Mutating a minibinder against a bacterial DUF192 domain-containing protein

The target was a bacterial DUF192 domain-containing protein.

Target sequence: MSYARLTNVTRGRVLGTGIAVADRWWQRLRGLLGRPPLVVGAGLLLTPCRAVHTFGLSYPVDVVFVDGGGAVVALYQRLAPGHCSRWHKAAAYALELPVGTLAMTGTREGDTLAWHFLAGWPQGAGGPQRALNELPR

Starting binder: SYLLELFTYLFEAFEAAAEEDEDEDEDDLDPAIEAVKALAAAIRRLEEEALRRGEGEEEREEYDVALRKLQSILRYLRRRRRRQ

All structures and effects on binding described here were computed, so they are plausible estimates rather than measurements.

The first variant of the binder was Tyr2Leu + Leu6Ala + Val36Glu. In helix 1, Tyr2 had grazed target Cys84 and Leu6 had rested against it, while Val36 in helix 2 met target Trp25. Predicted affinity fell sharply, and no reliable binding arrangement emerged. A charge beside the tryptophan may have been costly, but its effect was not isolated.

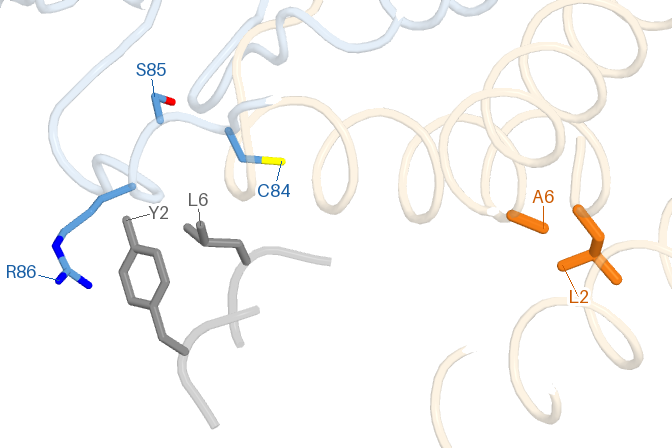
Tyr2Leu + Leu6Ala near target Cys84, Ser85 and Arg86, with old side chains gray, new ones orange and target residues blue. These views use one predicted model apiece and draw its polar contacts as dashes; only those that persist from model to model count as bonds in the text.

In Leu10Lys + Asp21Phe + Ala32Ser + Val36Ala, all the old residues except Leu10 had touched target Trp25, and Ala32 also met target Trp26. The calculation strongly disfavored the variant and could not place it with certainty. Loss of nonpolar surface around the tryptophans was one possible cause.

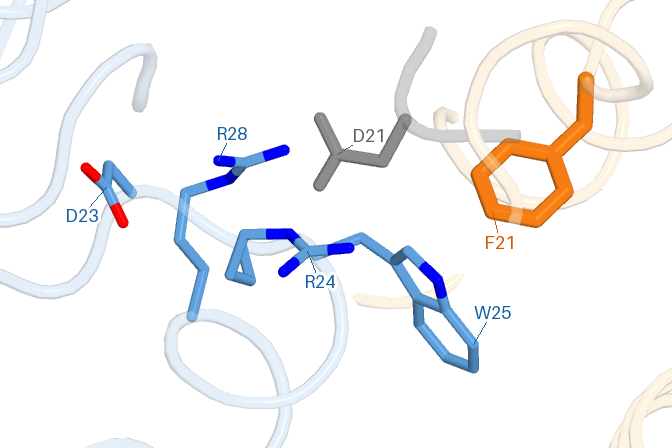
Asp21Phe near target Arg24, Trp25 and Arg28.

Phe7Asp + Glu20Lys + Ala32Val + Glu34Asp changed the same alanine, along with Phe7, which had no steady partner, and two glutamates that brushed target Pro48 and Arg30, respectively. The set was predicted to be very damaging. Its placement was uncertain, so crowding of the tryptophans by valine remained a conjecture.

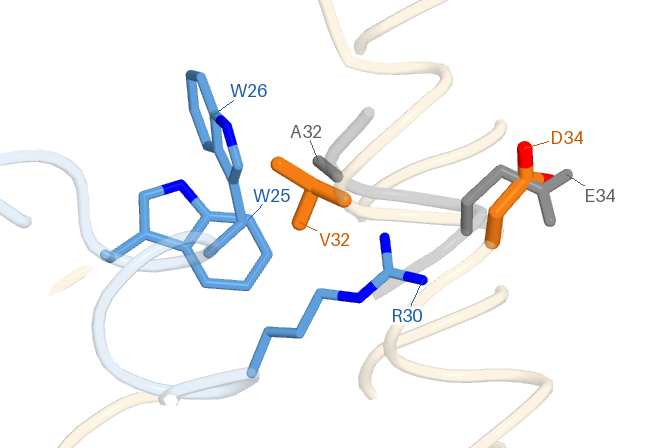
Ala32Val + Glu34Asp near target Trp25, Trp26 and Arg30.

Glu20Ala + Glu24Asp + Ala35Lys altered the lightly engaged Glu20, a loop glutamate paired with target Arg24, and a helix 2 alanine lying against target Trp26 and Arg30. It was far inferior by the score, with no dependable complex. Lysine might have been too long for that site, or repelled by the arginine.

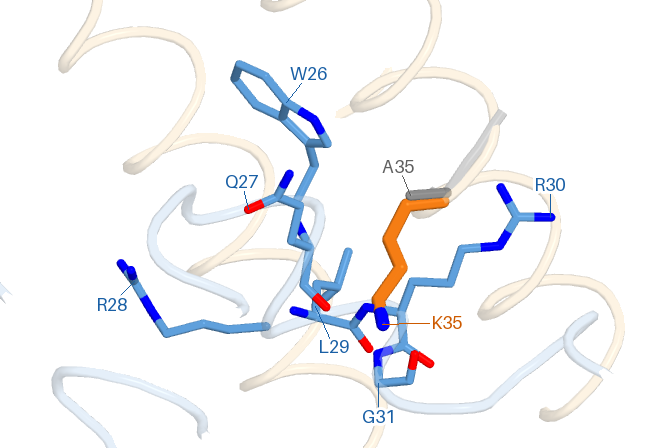
Ala35Lys near target Trp26, Leu29 and Arg30.

Glu34Trp alone replaced a helix 2 residue that only skimmed target Arg30. It was expected to reduce affinity greatly, and the binder had no clear placement. The faint original contact did not explain so large an effect.

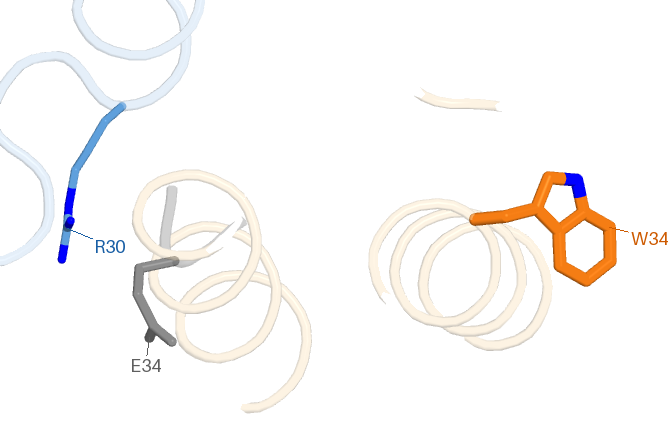
Glu34Trp beside target Arg30.

Next came Phe7Leu + Phe14Gln + Asp21Val + Val36Ile. Phe7 had lacked a lasting contact, Phe14 had met target Leu29, and the other two had met target Trp25. Predicted affinity dropped steeply. Ile36 now touched target Leu29, while Gln14 and Val21 had no steady partners, suggesting poorer coverage of this nonpolar patch. The starting design remained the template for further mutation.

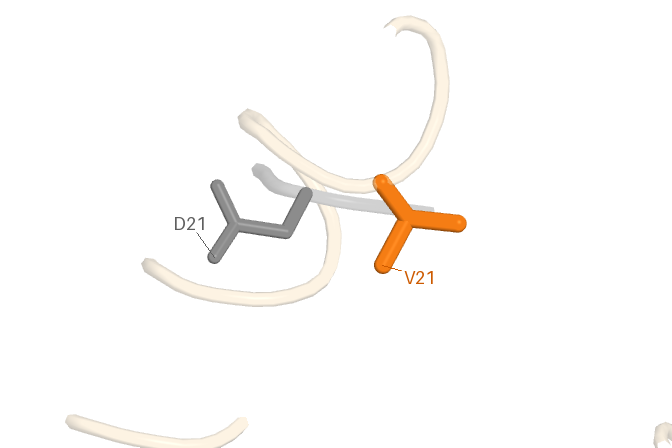
Asp21Val, with no target residue near enough to be drawn.

Thr8Met + Phe14Tyr + Asp21Ile + Glu24Met changed the unengaged Thr8 and residues contacting target Leu29, Trp25 and Arg24, respectively. The calculation favored it, and it became the template. Met8 reached target Trp87, Ile21 lay against Trp25, and Met24 covered both Trp25 and Trp26, although Tyr14 had no steady contact. The binder's Asp28 replaced Asp27 in pairing with target Arg24. Covering the tryptophan rings with flexible, nonpolar side chains probably outweighed the lost contacts.

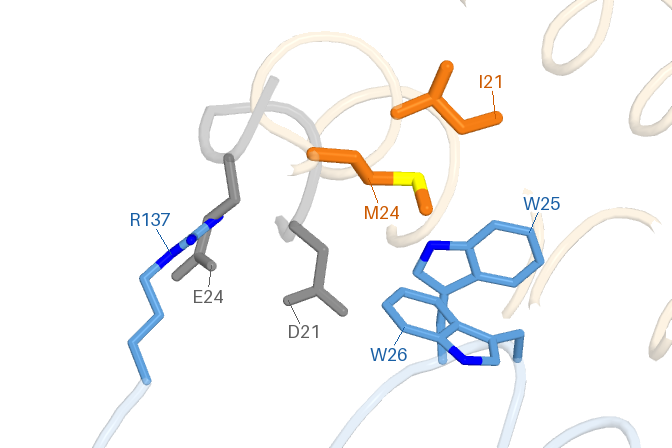
Asp21Ile + Glu24Met near target Trp25, Trp26 and Arg137.

In Glu12Ile + Ala32Lys + Leu77Val, Glu12 had formed a salt bridge with target Arg50 and touched Trp87, Ala32 had faced target Trp25 and Trp26, and Leu77 had reached Trp25 from helix 3. The variant was predicted to be severely damaging and gave no trustworthy arrangement. Lysine may not have fitted against the rings, though the other mutations could also have contributed.

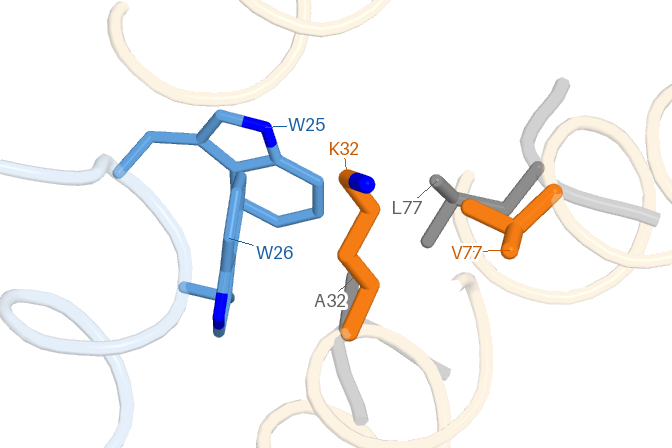
Ala32Lys + Leu77Val near target Trp25 and Trp26.

Ala17Met lengthened a helix 1 side chain already touching target Trp25. Predicted affinity rose, and the mutation was carried forward. Methionine kept the same partner and presumably covered more of its ring. Nearby, binder Glu20 gained a salt bridge with target Arg28, while binder Met8 lost its contact with target Trp87.

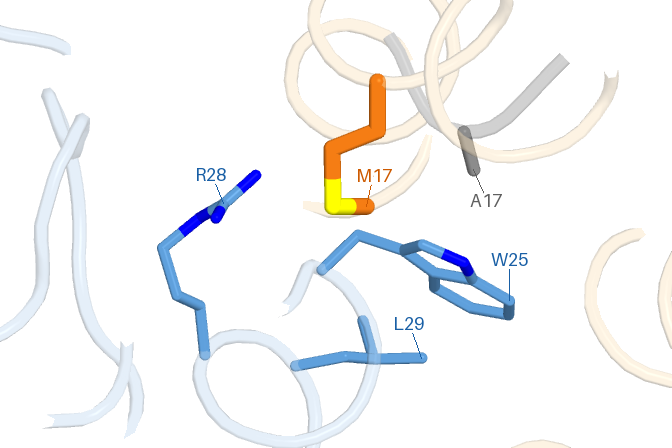
Ala17Met near target Trp25, Arg28 and Leu29.

Tyr9Phe + Ala13Gln + Glu20Asp lay wholly in helix 1. Tyr9 had contacted target Leu29, Ala51, Val52, His53 and Cys84, Ala13 had grazed target Trp87, and Glu20 had met target Trp25 and Arg28. The variant was superior by the score and became the template. Phe9 retained Leu29 and His53, and Gln13 hydrogen bonded to Arg28 while touching Leu29. Asp20 formed a salt bridge with target Arg24 and a hydrogen bond with Trp25. Better polar pairing around the nonpolar patch was a plausible reason, though no single mutation could be credited.

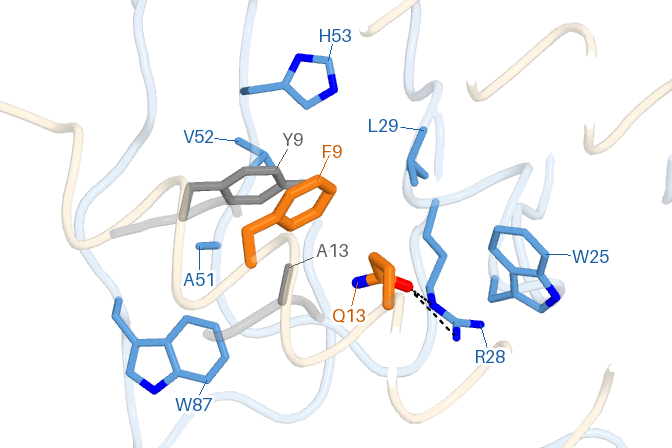
Tyr9Phe + Ala13Gln near target Arg28, Leu29, His53 and Trp87.

Ala32Gly removed the methyl group that sat against target Trp25 and Trp26. The calculation disfavored it. Glycine hardly reached either ring, and it also tends to destabilize helices. Since serine, valine and lysine had appeared in poorly rated combinations, alanine seemed a close fit here, although only glycine was tested alone.

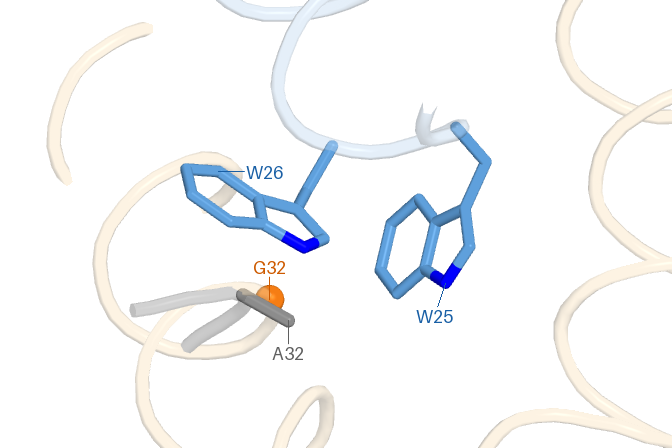
Ala32Gly beside target Trp25 and Trp26.

Ala42Val enlarged a helix 2 residue facing target Leu33 and Phe55. Predicted affinity fell. Valine kept both partners and added target Gly56, but binder Leu39 lost target His53, and binder Glu5 lost target Ser85 and Trp87. The branched side chain may have nudged the helices away from contacts elsewhere.

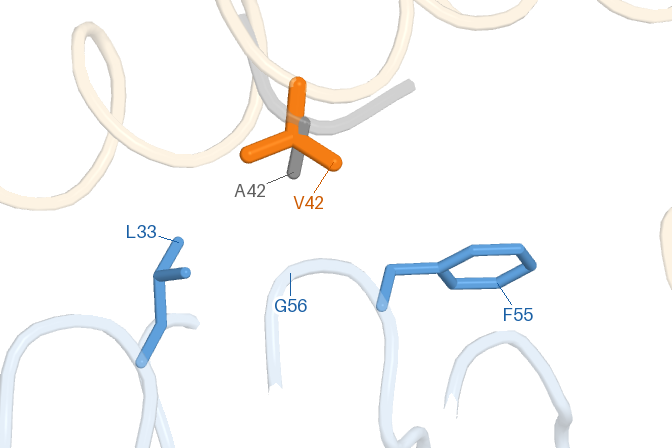
Ala42Val near target Leu33, Phe55 and Gly56.

Tyr2Arg + Glu5His + Gln13Asn + Asp28Tyr spanned the interface. Tyr2 had met target Phe55 and Gly82 through Cys84, and Glu5 had lain along target Ser85 through Trp87, pairing with Arg86. Gln13 had bonded to target Arg28, and Asp28 to target Arg24. The set was expected to reduce affinity substantially. Arg2 and His5 still reached the target loop, but Asn13 scarcely met Arg28, and Arg24 lost its salt bridges to binder positions 20 and 28. A hydrogen bond from Tyr28 was probably a poor substitute for that charge pairing.

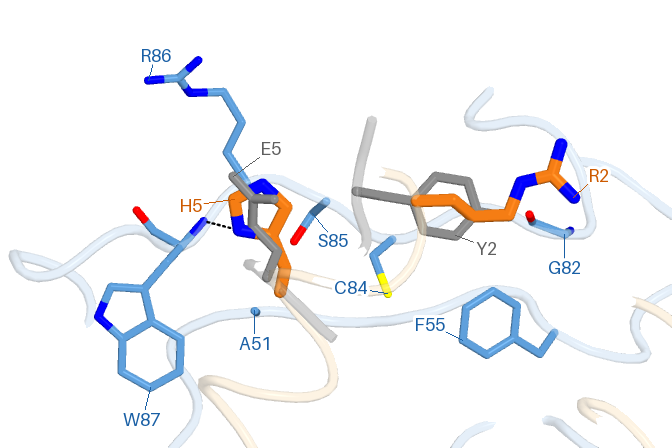
Glu5His + Tyr2Arg near target Phe55, Gly82, Cys84, Arg86 and Trp87.

In Leu6Pro + Met8Phe + Glu34Met + Leu46Phe, both leucines had touched target Phe55, Met8 lay against target Trp87 in this template, and Glu34 had brushed target Arg30. The variant was heavily disfavored by the calculation. The binder shifted, with Pro6 meeting target Ala51 and Cys84, Phe8 disengaged and Phe46 only skimming Phe55. Proline, which lacks the backbone hydrogen needed for helical bonding, may have distorted helix 1.

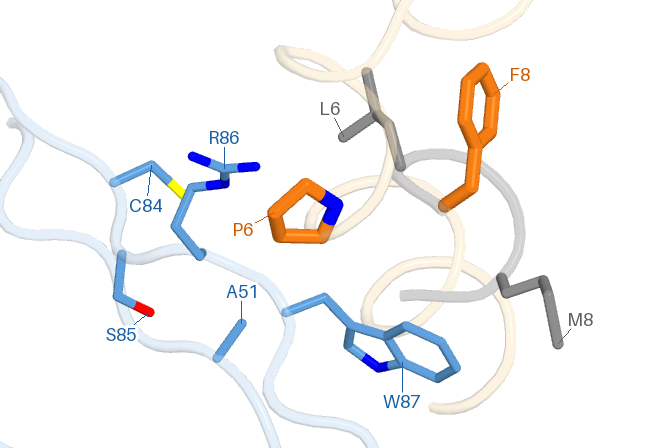
Leu6Pro + Met8Phe near target Ala51, Cys84 and Trp87.

Tyr2Glu + Glu5Tyr + Phe11Glu + Asp28Glu changed the two residues along the target's Gly82 to Trp87 loop, the unengaged Phe11, and an aspartate contacting target Arg24 and Trp26. It was predicted to be advantageous and became the template. Glu2 hydrogen bonded to target His83 and the backbone of Cys84, and Tyr5 lay along target Ser85, Arg86 and Trp87. Glu28 preserved the salt bridge with Arg24, while Glu11 stayed off the interface. A better match to the loop seemed the likeliest reason, though the mutations were not separated.

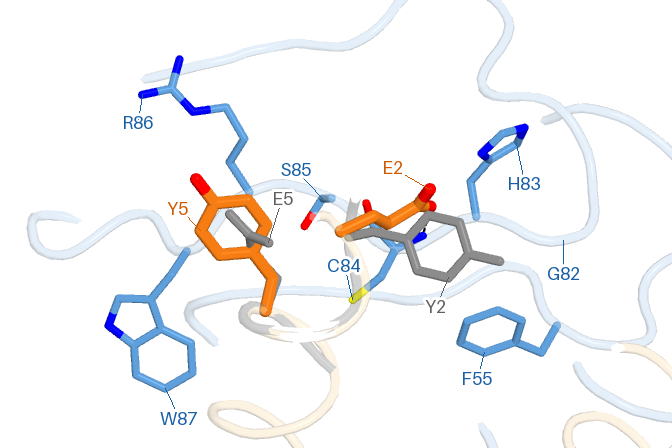
Glu5Tyr + Tyr2Glu near target Phe55 and Gly82 through Trp87.

Ala38Leu enlarged a helix 2 residue touching target Leu33. It was predicted to be tolerated, with no clear gain, so the template stayed as it was. Leucine also reached target Arg30, but binder Val36 lost target Leu29, and these changes perhaps cancelled.

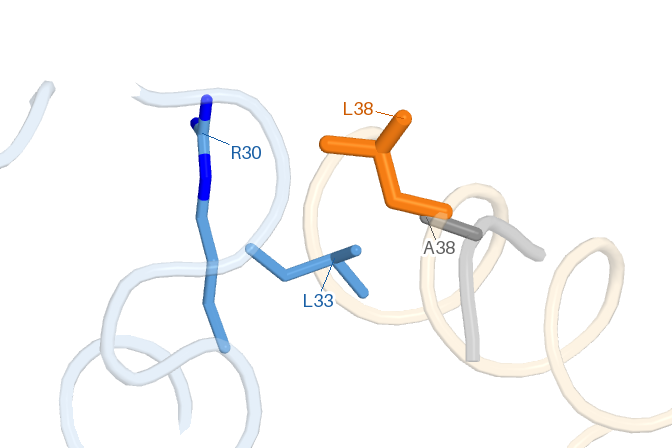
Ala38Leu beside target Arg30 and Leu33.

Leu6Ala, this time alone, shortened a side chain contacting target Phe55 and Cys84. Predicted affinity was essentially unchanged, and the template kept leucine. Alanine retained both partners, so bulk seemed unnecessary here. This hinted that the first variant had suffered from its other mutations, although the template had since changed.

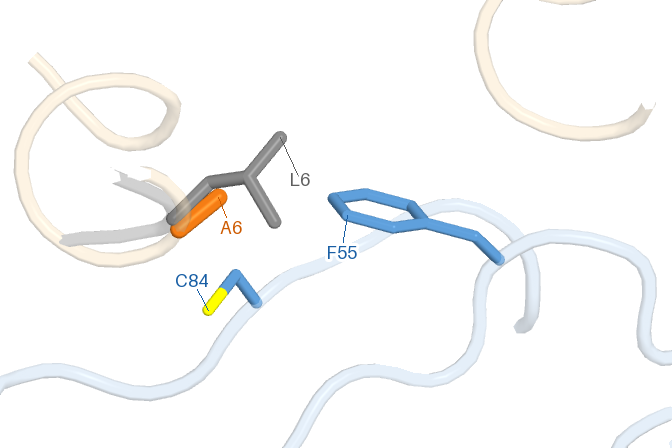
Leu6Ala beside target Phe55 and Cys84.

Leu6Ala + Met8Arg + Pro31Glu + Ala42Val combined that shortening with changes to residues that had rested on target Trp87, grazed Trp26 and met Phe55, respectively. It was much inferior by the score. Glu31 hydrogen bonded to Trp26, and Val42 again reached target Gly56, but Ala6 and Arg8 made only faint contact, and binder Phe9 lost target His53. Helix 1 had apparently loosened, perhaps partly through the valine, which had already been disfavored alone.

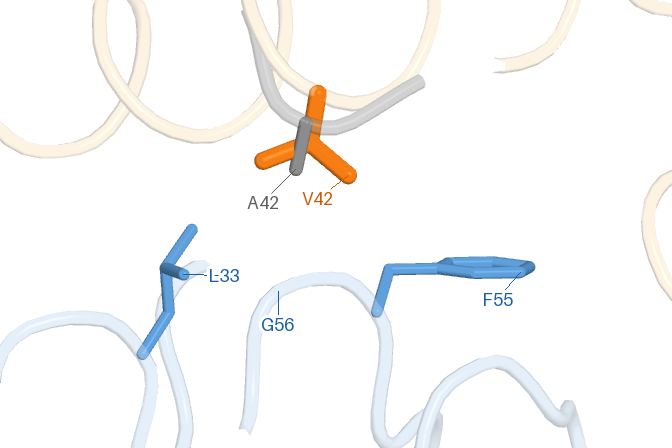
Ala42Val with target Leu33, Phe55 and Gly56.

The best design overall carried Tyr2Glu + Glu5Tyr + Thr8Met + Tyr9Phe + Phe11Glu + Ala13Gln + Phe14Tyr + Ala17Met + Glu20Asp + Asp21Ile + Glu24Met + Asp28Glu. Its predicted affinity was far above that of the starting binder, and its interface was modelled with confidence.

Final binder: SELLYLFMFLEEQYEAMAEDIEDMDEDELDPAIEAVKALAAAIRRLEEEALRRGEGEEEREEYDVALRKLQSILRYLRRRRRRQ

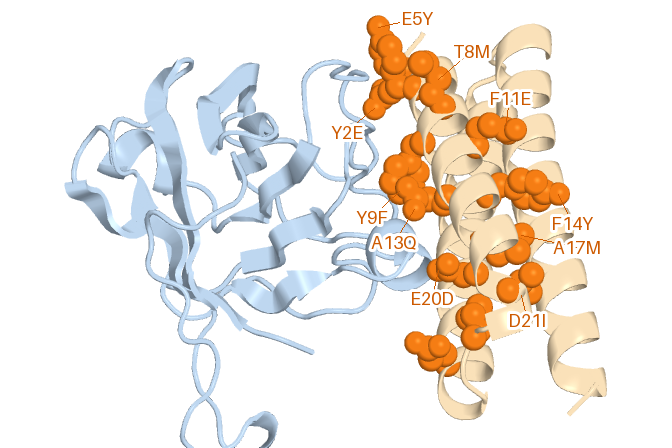
The whole final complex, with the target pale blue, the binder pale orange and side chains that differ from the start as orange spheres.

The predictions favored a binder that surrounded target Trp25 and Trp26 with nonpolar side chains: methionines at binder positions 17 and 24, small alanines at 32 and 35, and support from Val36, Ile73 and Leu77. The binder's Phe9, Leu39, Ala42 and Leu46 extended this surface across target Leu29, Leu33, His53 and Phe55. At the edges, the preferred designs offered acidic residues at 20 and 28 to target Arg24, and glutamine at 13 to target Arg28. Along the target's His83 to Trp87 loop, they placed a hydrogen-bonding glutamate at 2, tyrosine at 5 and methionine at 8.

The predictions allowed alanine at binder position 6 and leucine at 38, but argued against glycine at 32, tryptophan at 34 and valine at 42, each tested alone. Evidence from combinations, which was less certain, also discouraged larger residues at 32, charges at 35 or 36, proline at 6, and loss of the acidic partners of target Arg24.